Mutations in a nanobody directed at a DUF1871 family protein

The target is a DUF1871 family protein from Streptomyces globisporus.

Target sequence: MRTGTGLTEKNLRRLLNEWDPIGVADDVPDEYDCMLAPLLGRLRRGADQAEIADFLRTELVEHFGLTPVPSQPEAMAGRLVALKAEDA

Starting nanobody, numbered sequentially along the chain: QVQLQESGGGLVQAGGSLRLSCAASGRTFNILSMGWFRQAPGTEREFVAAIVVESGRTYYADSVKGRFTISIDKAKNTVYLQMNSLKPEDTAVYYCAARVQLGVFKKEDYWGQGTQVTVSS

Backbone model:
């Protein structure tokens, strides 16, 4: 059994869907699943908040076609780093 | 803080077409997405289609894909649902919805009052 009540695919998907920068997560709950593996890998190797924020910003612009300001990827990155810290 | 007004429902023969409109008013700056849901008697409300306001990306339920098209006129804050090849099972009250961003992790949904679509065989 995998430990880590903080940093799991399930918890990461839940947080991404709560963040929901597109506004469709309740109806398209797998829309952000493309980010699961990249985020897990980065967080597990110790990426800091700035690196996570840069990844999120790039995804918002290039993958989802959004401007990043309303979604505040820095705040989301902080939440993700905090989720990883719960594993410790 | 957002009001939604649907129009365009009615009675149509199977195989026919209808176009629904939904005009949003009020504090529309923070609308992330708009969409259509439907509810037939004795069933739960089900997702039909959504459009992301900023990017124009669209999403459809499998049951309507290829037959329905959602679009938006951003200048009028109005979303449309073009319904082609209508079937009796498309009969429902159609609701417009808007999802509004209140904070980074806080959303709020607004709903119209609904418009009846009836497809006769």
């Amino acid at each position: 059994m995998r430990t880590g009540t903080g940093l799991t695919e399930k918890n990461l998907r839940r947080l991404l869907n709560e963040w929901d920068p597109i506004g469709v997560a309740d109806d398209v709950p797998d829309e952000y699943d493309c980010m699961l593996a990249p985020l897990l890998g980065r967080l597990r190797r110790g990426a800091d908040q700035a690196e996570i924020a840069d990844f999120l910003r790039t995804e918002l612009v290039e993958h989802f076609g959004l401007t990043p300001v309303p979604s505040q990827p820095e705040a989301m990155a902080g939440r993700l780093v905090a989720l990883k810290a719960e594993d410790a | 803080q957002v009001q939604l007004q649907e129009s365009g429902g009615g009675l149509v023969q199977a195989g026919g077409s209808l176009r629904l409109s939904c005009a949003a008013s009020g504090r529309t700056f923070n609308i992330l997405s708009m969409g259509w849901f439907r509810q037939a008697p004795g069933t739960e409300r089900e997702f039909v289609a959504a459009i992301v306001v900023e990017s124009g990306r669209t999403y459809y339920a499998d049951s309507v894909k290829g037959r329905f098209t959602i679009s938006i006129d951003k200048a009028k804050n109005t979303v449309y649902l073009q319904m082609n090849s209508l079937k009796p099972e498309d009969t429902a009250v159609y609701y417009c919805a808007a999802r509004v961003q209140l904070g980074v992790f806080k959303k709020e949904d607004y709903w119209g009052q609904g418009t009846q679509v009836t497809v006769s065989s």

All structures and effects on binding described here come from computational prediction, and none has been measured in the laboratory.

The first design applies p.Ser55Arg/p.Tyr59His to the starting nanobody, which is the initial working design, and predicted binding is greatly reduced. Both positions lie in CDR2, where Ser55 rests against target Gly65, and Tyr59 lies on target Val24, Val28 and Glu31 and hydrogen-bonds to that glutamate. The mutant cannot be placed reliably on the target, so its contacts are unknown and the loss cannot be assigned to either mutation.

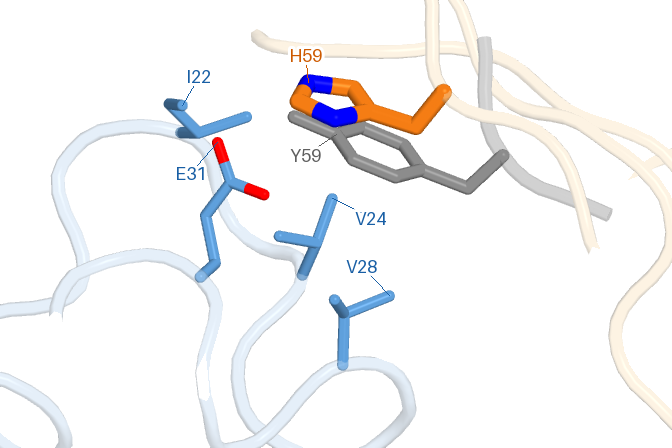
The p.Tyr59His site with target Ile22, Val24, Val28 and Glu31, showing the old side chain in gray, the new one in orange and target residues in blue. Dashes in these pictures mark polar contacts in a single prediction; the discussion ignores those that don't recur across predictions.

Taken alone, p.Tyr59His gives a clear predicted loss. Histidine still touches target Val24 and Val28, but it gives up both the packing and the hydrogen bond with Glu31. The shorter ring probably cannot reach the carboxylate that the tyrosine hydroxyl serves. This loss is smaller than that of the pair, which suggests that Arg55 adds a cost of its own in that setting.

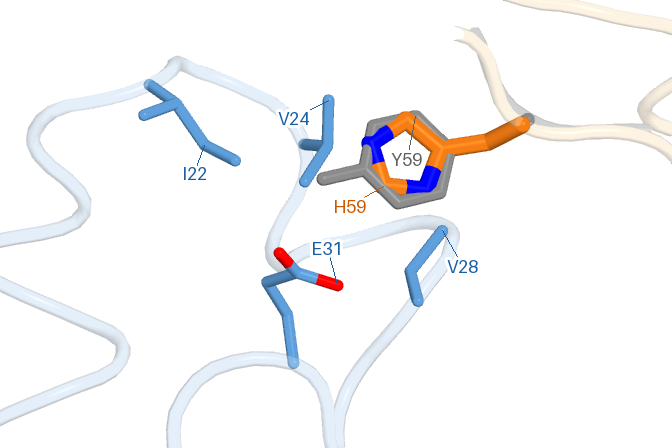
The p.Tyr59His mutation beside target Ile22, Val24, Val28 and Glu31.

A large predicted loss follows from p.Arg57Asn/p.Arg99Gly. In the working design, Arg57 of CDR2 forms a salt bridge with target Glu31 and a hydrogen bond to the backbone of target His63, while Arg99 of CDR3 pairs with target Asp20 and Asp26. No dependable model of the mutant complex emerges. Removing two positive charges from an acidic surface is a plausible cause, although their separate contributions are unresolved.

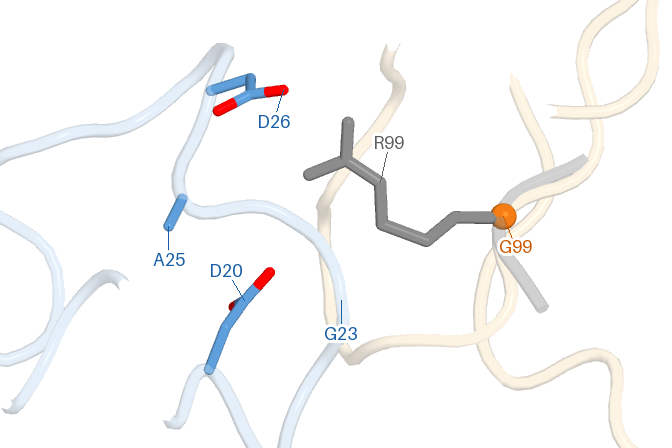
The p.Arg99Gly variant laid onto the earlier design's pose, with target Asp20, Gly23, Ala25 and Asp26.

The pair p.Ser55Thr/p.Phe105Asp is expected to hurt binding severely. Threonine adds a methyl group at the position facing target Gly65. Aspartate replaces a CDR3 ring that nestles among target Glu18, Trp19, Met76 and Arg79. The mutant's position on the target is uncertain, but a short, charged side chain would seem a poor substitute against tryptophan and methionine, particularly with a glutamate nearby.

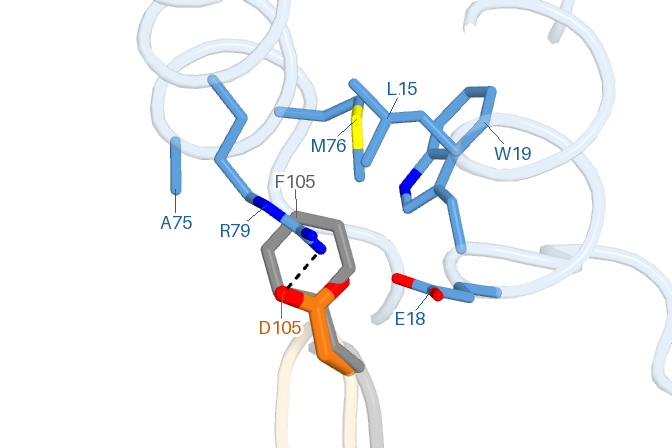
The p.Phe105Asp site among target Leu15, Glu18, Trp19, Ala75, Met76 and Arg79.

With p.Lys107Arg, in CDR3, predicted binding is reduced. Like lysine, arginine hydrogen-bonds to the backbone of target Trp19 and lies against target Asp20. Both charge and contacts are preserved, so the contacts do not explain the loss, and Lys107 stays.

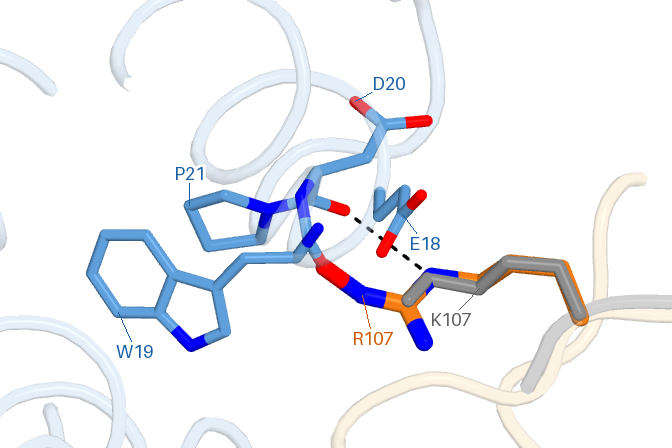
The p.Lys107Arg mutation next to target Glu18, Trp19, Asp20 and Pro21.

The single mutation p.Phe105Tyr brings a large predicted loss. Phenylalanine sits against target Glu18, Trp19, Met76 and Arg79, whereas the tyrosine mutant has no trustworthy placement. Since the two differ only by a hydroxyl, the site may be ill suited to extra length or polarity at the tip of the ring.

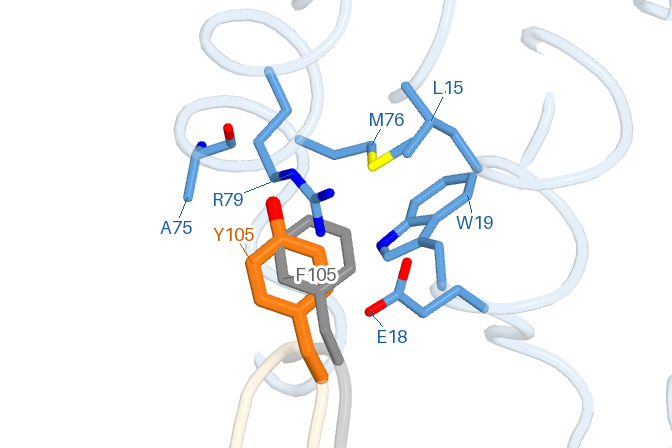
The p.Phe105Tyr site with target Leu15, Glu18, Trp19, Ala75, Met76 and Arg79.

Predicted binding is sharply reduced by p.Ser55Asp/p.Arg99Asp. One new carboxylate replaces the serine beside target Gly65, and the other replaces the arginine that bridges target Asp20 and Asp26. The complex cannot be modelled with confidence. Repulsion at position 99 is a likely contributor, though neither mutation is tested alone.

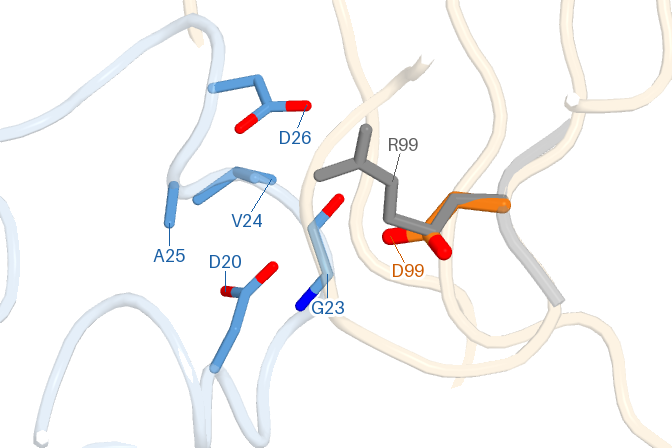
The p.Arg99Asp variant superposed on the earlier design's pose, with target Asp20, Gly23, Val24, Ala25 and Asp26.

The CDR3 pair p.Arg99Lys/p.Asp109Ser is expected to help binding. Lys99 keeps the salt bridge to target Asp26 and the contact with target Gly23, although it loses the bridge to Asp20. Asp109 places a negative charge close to that same target Asp26, whereas Ser109 is neutral and makes no persistent contact. Relief of this repulsion may account for the gain, but the two effects are not separated. Both mutations enter the working design.

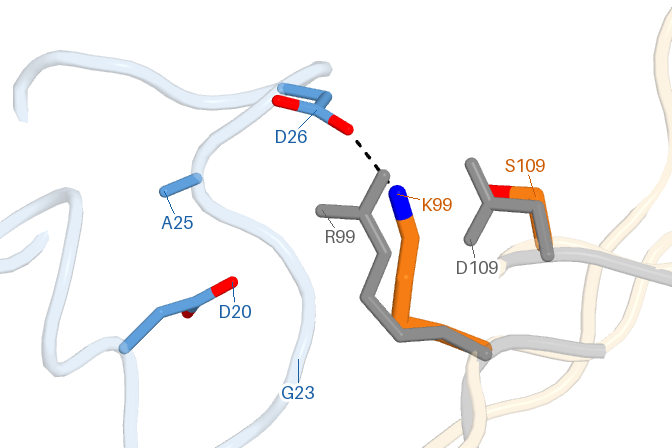
The p.Arg99Lys/p.Asp109Ser pair near target Asp20, Gly23, Ala25 and Asp26.

On this new background, p.Tyr59Glu causes a large predicted loss. Tyr59 here covers target Ile22, Val24 and Val28, as well as touching and hydrogen-bonding to Glu31. The mutant yields no reliable complex. Glutamate would withdraw a ring from a hydrophobic patch and bring a like charge toward Glu31, so both parts of the tyrosine's role are presumably lost.

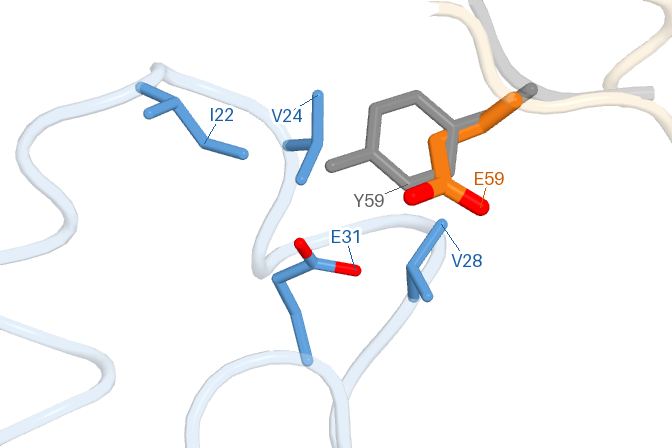
The p.Tyr59Glu site with target Ile22, Val24, Val28 and Glu31.

Predicted binding is improved by p.Ser55Gly/p.Gln101Arg. Ser55 only grazes target Phe64, Gly65 and Leu66, and glycine makes no lasting contact there. In CDR3, Gln101 offers a hydrogen bond to the backbone of target Pro70. Arg101 instead lies against that proline and hydrogen-bonds to target Ser71 and the backbone of target Pro21. Its reach and multiple donors could explain the gain, but glycine may also ease the conformation of CDR2. The pair is carried forward.

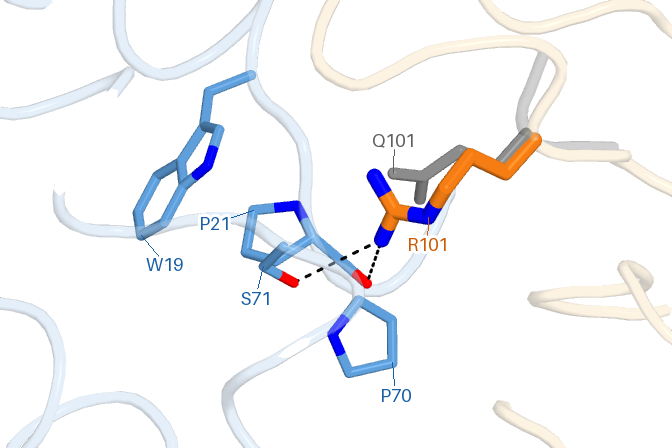
The p.Gln101Arg mutation with target Trp19, Pro21, Pro70 and Ser71.

The design p.Leu32Ala/p.Phe105Trp shows a large predicted loss. Leu32 of CDR1 covers target Ile22 and Gly23, while alanine only brushes Ile22. Trp105 retains the phenylalanine's partners and adds target Ala75, but binder Lys107 loses its hydrogen bond to the Trp19 backbone. Lys99 leaves target Gly23 and gains a salt bridge with Asp27, and Arg101 gains contacts at target Asp20 and Pro21. A gap at position 32, a CDR3 displaced by the larger ring, or both could be responsible.

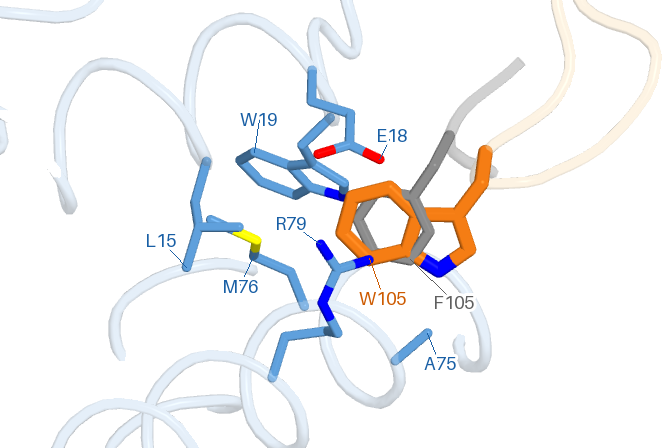
The p.Phe105Trp site among target Leu15, Glu18, Trp19, Ala75, Met76 and Arg79.

Applied to the current working design, p.Phe105Tyr reduces predicted binding, though less than it does in the starting nanobody. Tyrosine touches the same target residues as phenylalanine: Glu18, Trp19, Met76 and Arg79. Binder Glu54 even gains packing against target Thr67, and Lys107 gains a hydrogen bond to the target Asp20 backbone. These contacts do not account for the loss, though a cost of partly burying the hydroxyl would fit both backgrounds.

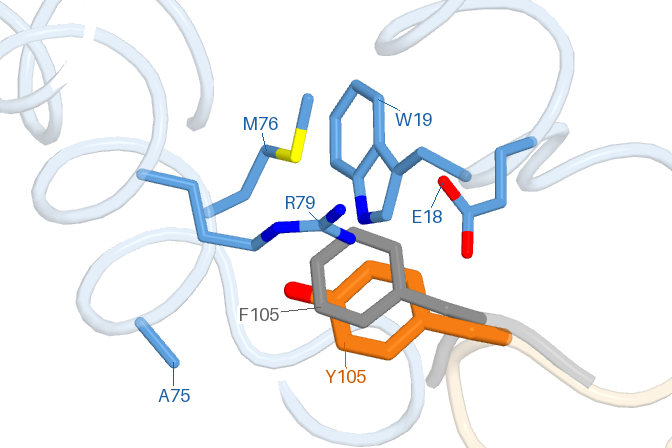
The p.Phe105Tyr mutation with target Glu18, Trp19, Ala75, Met76 and Arg79.

Binding is expected to be badly hurt by p.Leu32Tyr. The ring keeps leucine's contacts with target Ile22 and Gly23 and extends to Pro21. However, binder Ser33 and Lys107 lose their hydrogen bonds to the backbones of target Gly23 and Trp19, respectively. Lys99 and Arg101 bond to those backbones instead, and Glu54 gains packing against target Thr67. The bulkier residue appears to shift the fit against this target loop, at a cost that the new contacts do not repay.

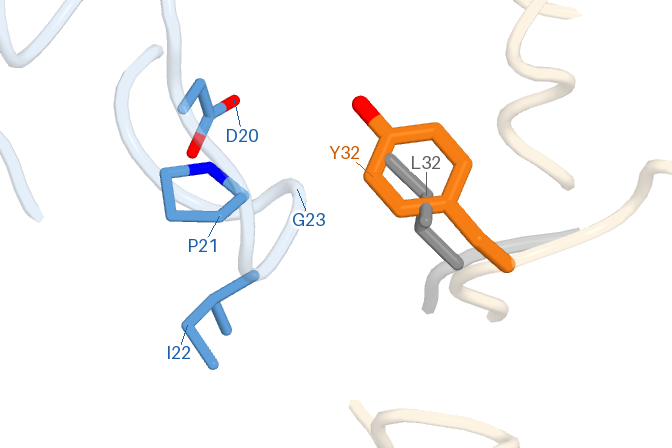
The p.Leu32Tyr mutation against target Asp20, Pro21, Ile22 and Gly23.

The CDR2 mutation p.Val52Ser gives a predicted gain. Valine presses against target Ile22, whereas serine makes only glancing contact with Ile22 and Leu66. Elsewhere, the binder's framework residue Phe47 gains contact with target Val28, and Glu54 packs against target Thr67. The smaller side chain may let its neighbours settle closer, although the Thr67 contact also appears in designs with predicted losses and cannot be the whole explanation. Ser52 joins the working design.

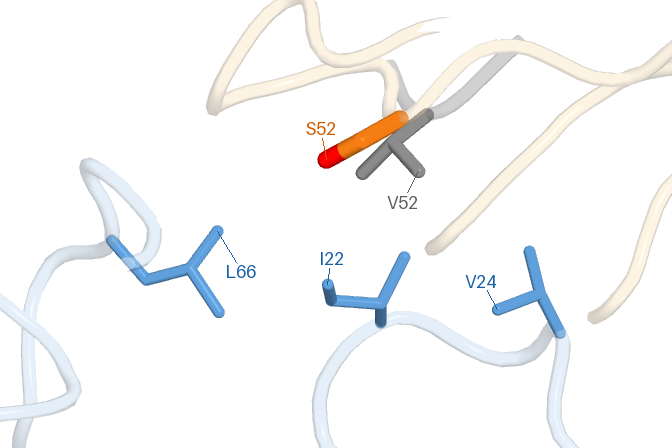
The p.Val52Ser mutation near target Ile22, Val24 and Leu66.

For p.Val104Gly/p.Lys107Pro, predicted binding is greatly reduced. Glycine gives up the CDR3 valine's contact with target Gln72. Proline stays against target Asp20 but has no donor to replace the lysine's hydrogen bond to the Trp19 backbone. Binder Arg101 leaves target Pro70 for hydrogen bonds with Trp19 and Gln72, while Leu32 and Phe47 lose target Ile22 and Val28, respectively. Glycine and proline both alter backbone preferences, so a reshaped CDR3 is a reasonable inference.

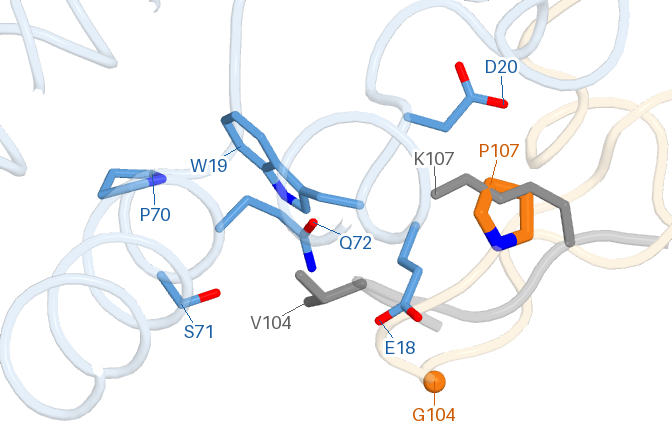
The p.Val104Gly/p.Lys107Pro pair with target Glu18, Trp19, Asp20, Pro70, Ser71 and Gln72.

A large predicted loss accompanies p.Glu54Leu/p.Tyr59Val. Glu54 of CDR2 lies along target Leu66 and Thr67 and hydrogen-bonds to both the backbone and side chain of Thr67. Leucine forms neither bond and touches target Pro68 and Pro70 instead. Val59 retains target Val24 and Val28 but loses Ile22 and Glu31. In CDR3, Arg101 moves from target Pro70 to the backbones of Trp19 and Asp20, and Lys107 loses its bond to Trp19. Hydrophobic contact apparently cannot replace the polar anchors, though the cost of each mutation is unknown.

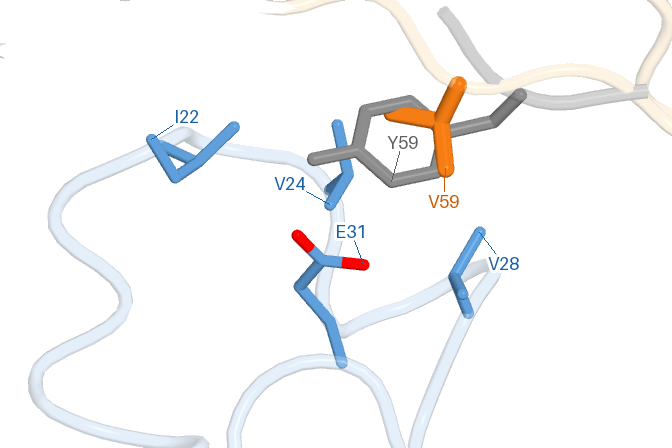
The p.Tyr59Val site with target Ile22, Val24, Val28 and Glu31.

The combination p.Glu54Gln/p.Arg57Trp is expected to hurt binding considerably. Gln54 keeps target Leu66 and the hydrogen bond to the Thr67 backbone, but loses the bond to the threonine side chain. Trp57 preserves the arginine's contact with target Phe64 while forfeiting the Glu31 salt bridge and the His63 backbone bond. Binder Arg101 and Lys107 rearrange as in the preceding design, which suggests that weakened CDR2 anchoring is felt across the interface.

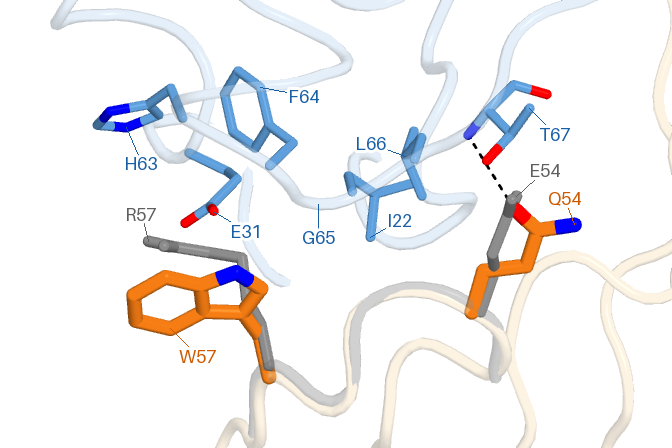
The p.Glu54Gln/p.Arg57Trp pair with target Ile22, Glu31, His63, Phe64, Gly65, Leu66 and Thr67.

With p.Ser33Leu/p.Phe105Leu, predicted binding is reduced. In CDR1, Leu33 exchanges the serine's hydrogen bond to the target Gly23 backbone for contact with target Val24. Binder Lys99 picks up a bond to that backbone, while Leu32 loses touch with Gly23. Leu105 reaches target Trp19 but not Glu18, Met76 or Arg79, so it seems too small to fill the site. Either mutation could contribute to the loss.

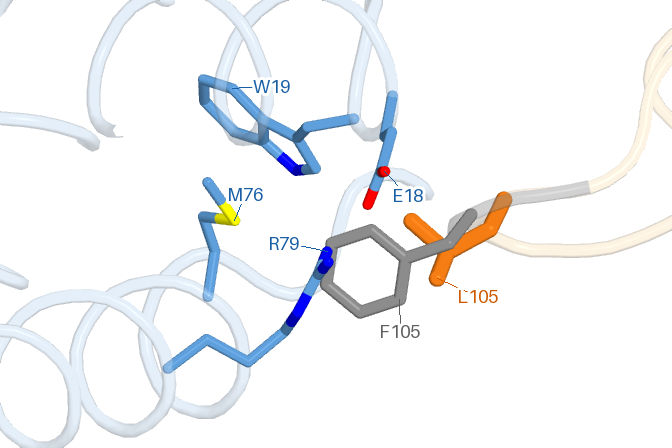
The p.Phe105Leu site with target Glu18, Trp19, Met76 and Arg79.

The design p.Val104Thr/p.Phe105Trp produces a large predicted loss. Threonine puts a hydroxyl where valine touches target Gln72, and tryptophan enlarges the ring that sits against target Trp19 and Met76. The mutant cannot be positioned with any certainty. Both designs containing Trp105 fare poorly, which is consistent with limited room, but each carries a second mutation.

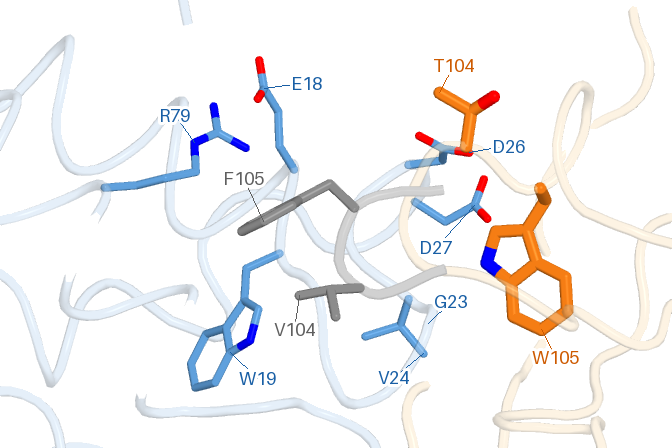
The p.Val104Thr/p.Phe105Trp variant laid onto the earlier design's pose, with target Glu18, Trp19, Gly23, Val24, Asp26, Asp27 and Arg79.

The best design overall is therefore p.Val52Ser/p.Ser55Gly/p.Arg99Lys/p.Gln101Arg/p.Asp109Ser. Its predicted binding is greatly improved over that of the starting nanobody, and its interface is modelled with confidence.

Final sequence: QVQLQESGGGLVQAGGSLRLSCAASGRTFNILSMGWFRQAPGTEREFVAAISVEGGRTYYADSVKGRFTISIDKAKNTVYLQMNSLKPEDTAVYYCAAKVRLGVFKKESYWGQGTQVTVSS

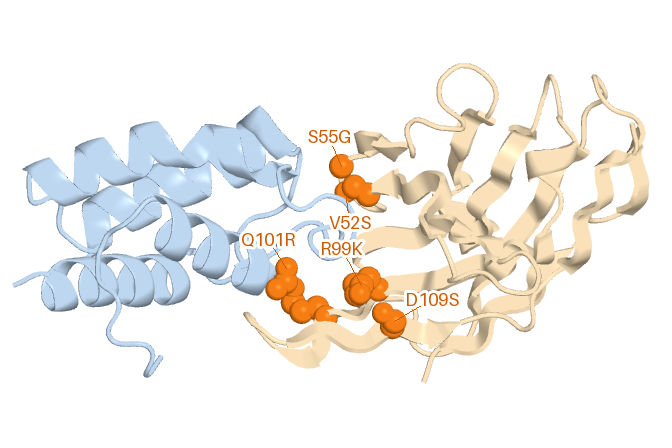
The whole final complex, with the target in pale blue, the binder in pale orange and the side chains that differ from the start as orange spheres.

The predictions favor a binder that meets this target's acidic residues with positive charge. Binder Arg57 pairs with target Glu31, Lys99 pairs with target Asp26, and Lys107 sits by target Asp20 while bonding to the Trp19 backbone. Arg101 reaches target Pro70 and Ser71, and a neutral residue at binder position 109 avoids repulsion from Asp26. The support for positions 57, 99, 101 and 109 comes from paired mutations and is correspondingly less certain.

The clearest preferences are for two binder rings: Tyr59, which covers target Ile22, Val24 and Val28 while bonding to Glu31, and Phe105, which fits against target Trp19 and Met76. A medium-sized aliphatic side chain is favored at binder position 32, and small residues at 52 and probably 55. The favored design also keeps the hydrogen bonds of Ser33 to target Gly23 and Glu54 to target Thr67, with Val104 against target Gln72 and framework Phe37 and Phe47 against target Asp27.

The predictions argue against acidic residues facing the target's carboxylates, extra bulk at binder position 32, and trading hydrogen bonds for hydrophobic contact. Even conservative replacements of Phe105 and Lys107 are expected to hurt, and a larger side chain that touches more of the target does not necessarily improve predicted binding.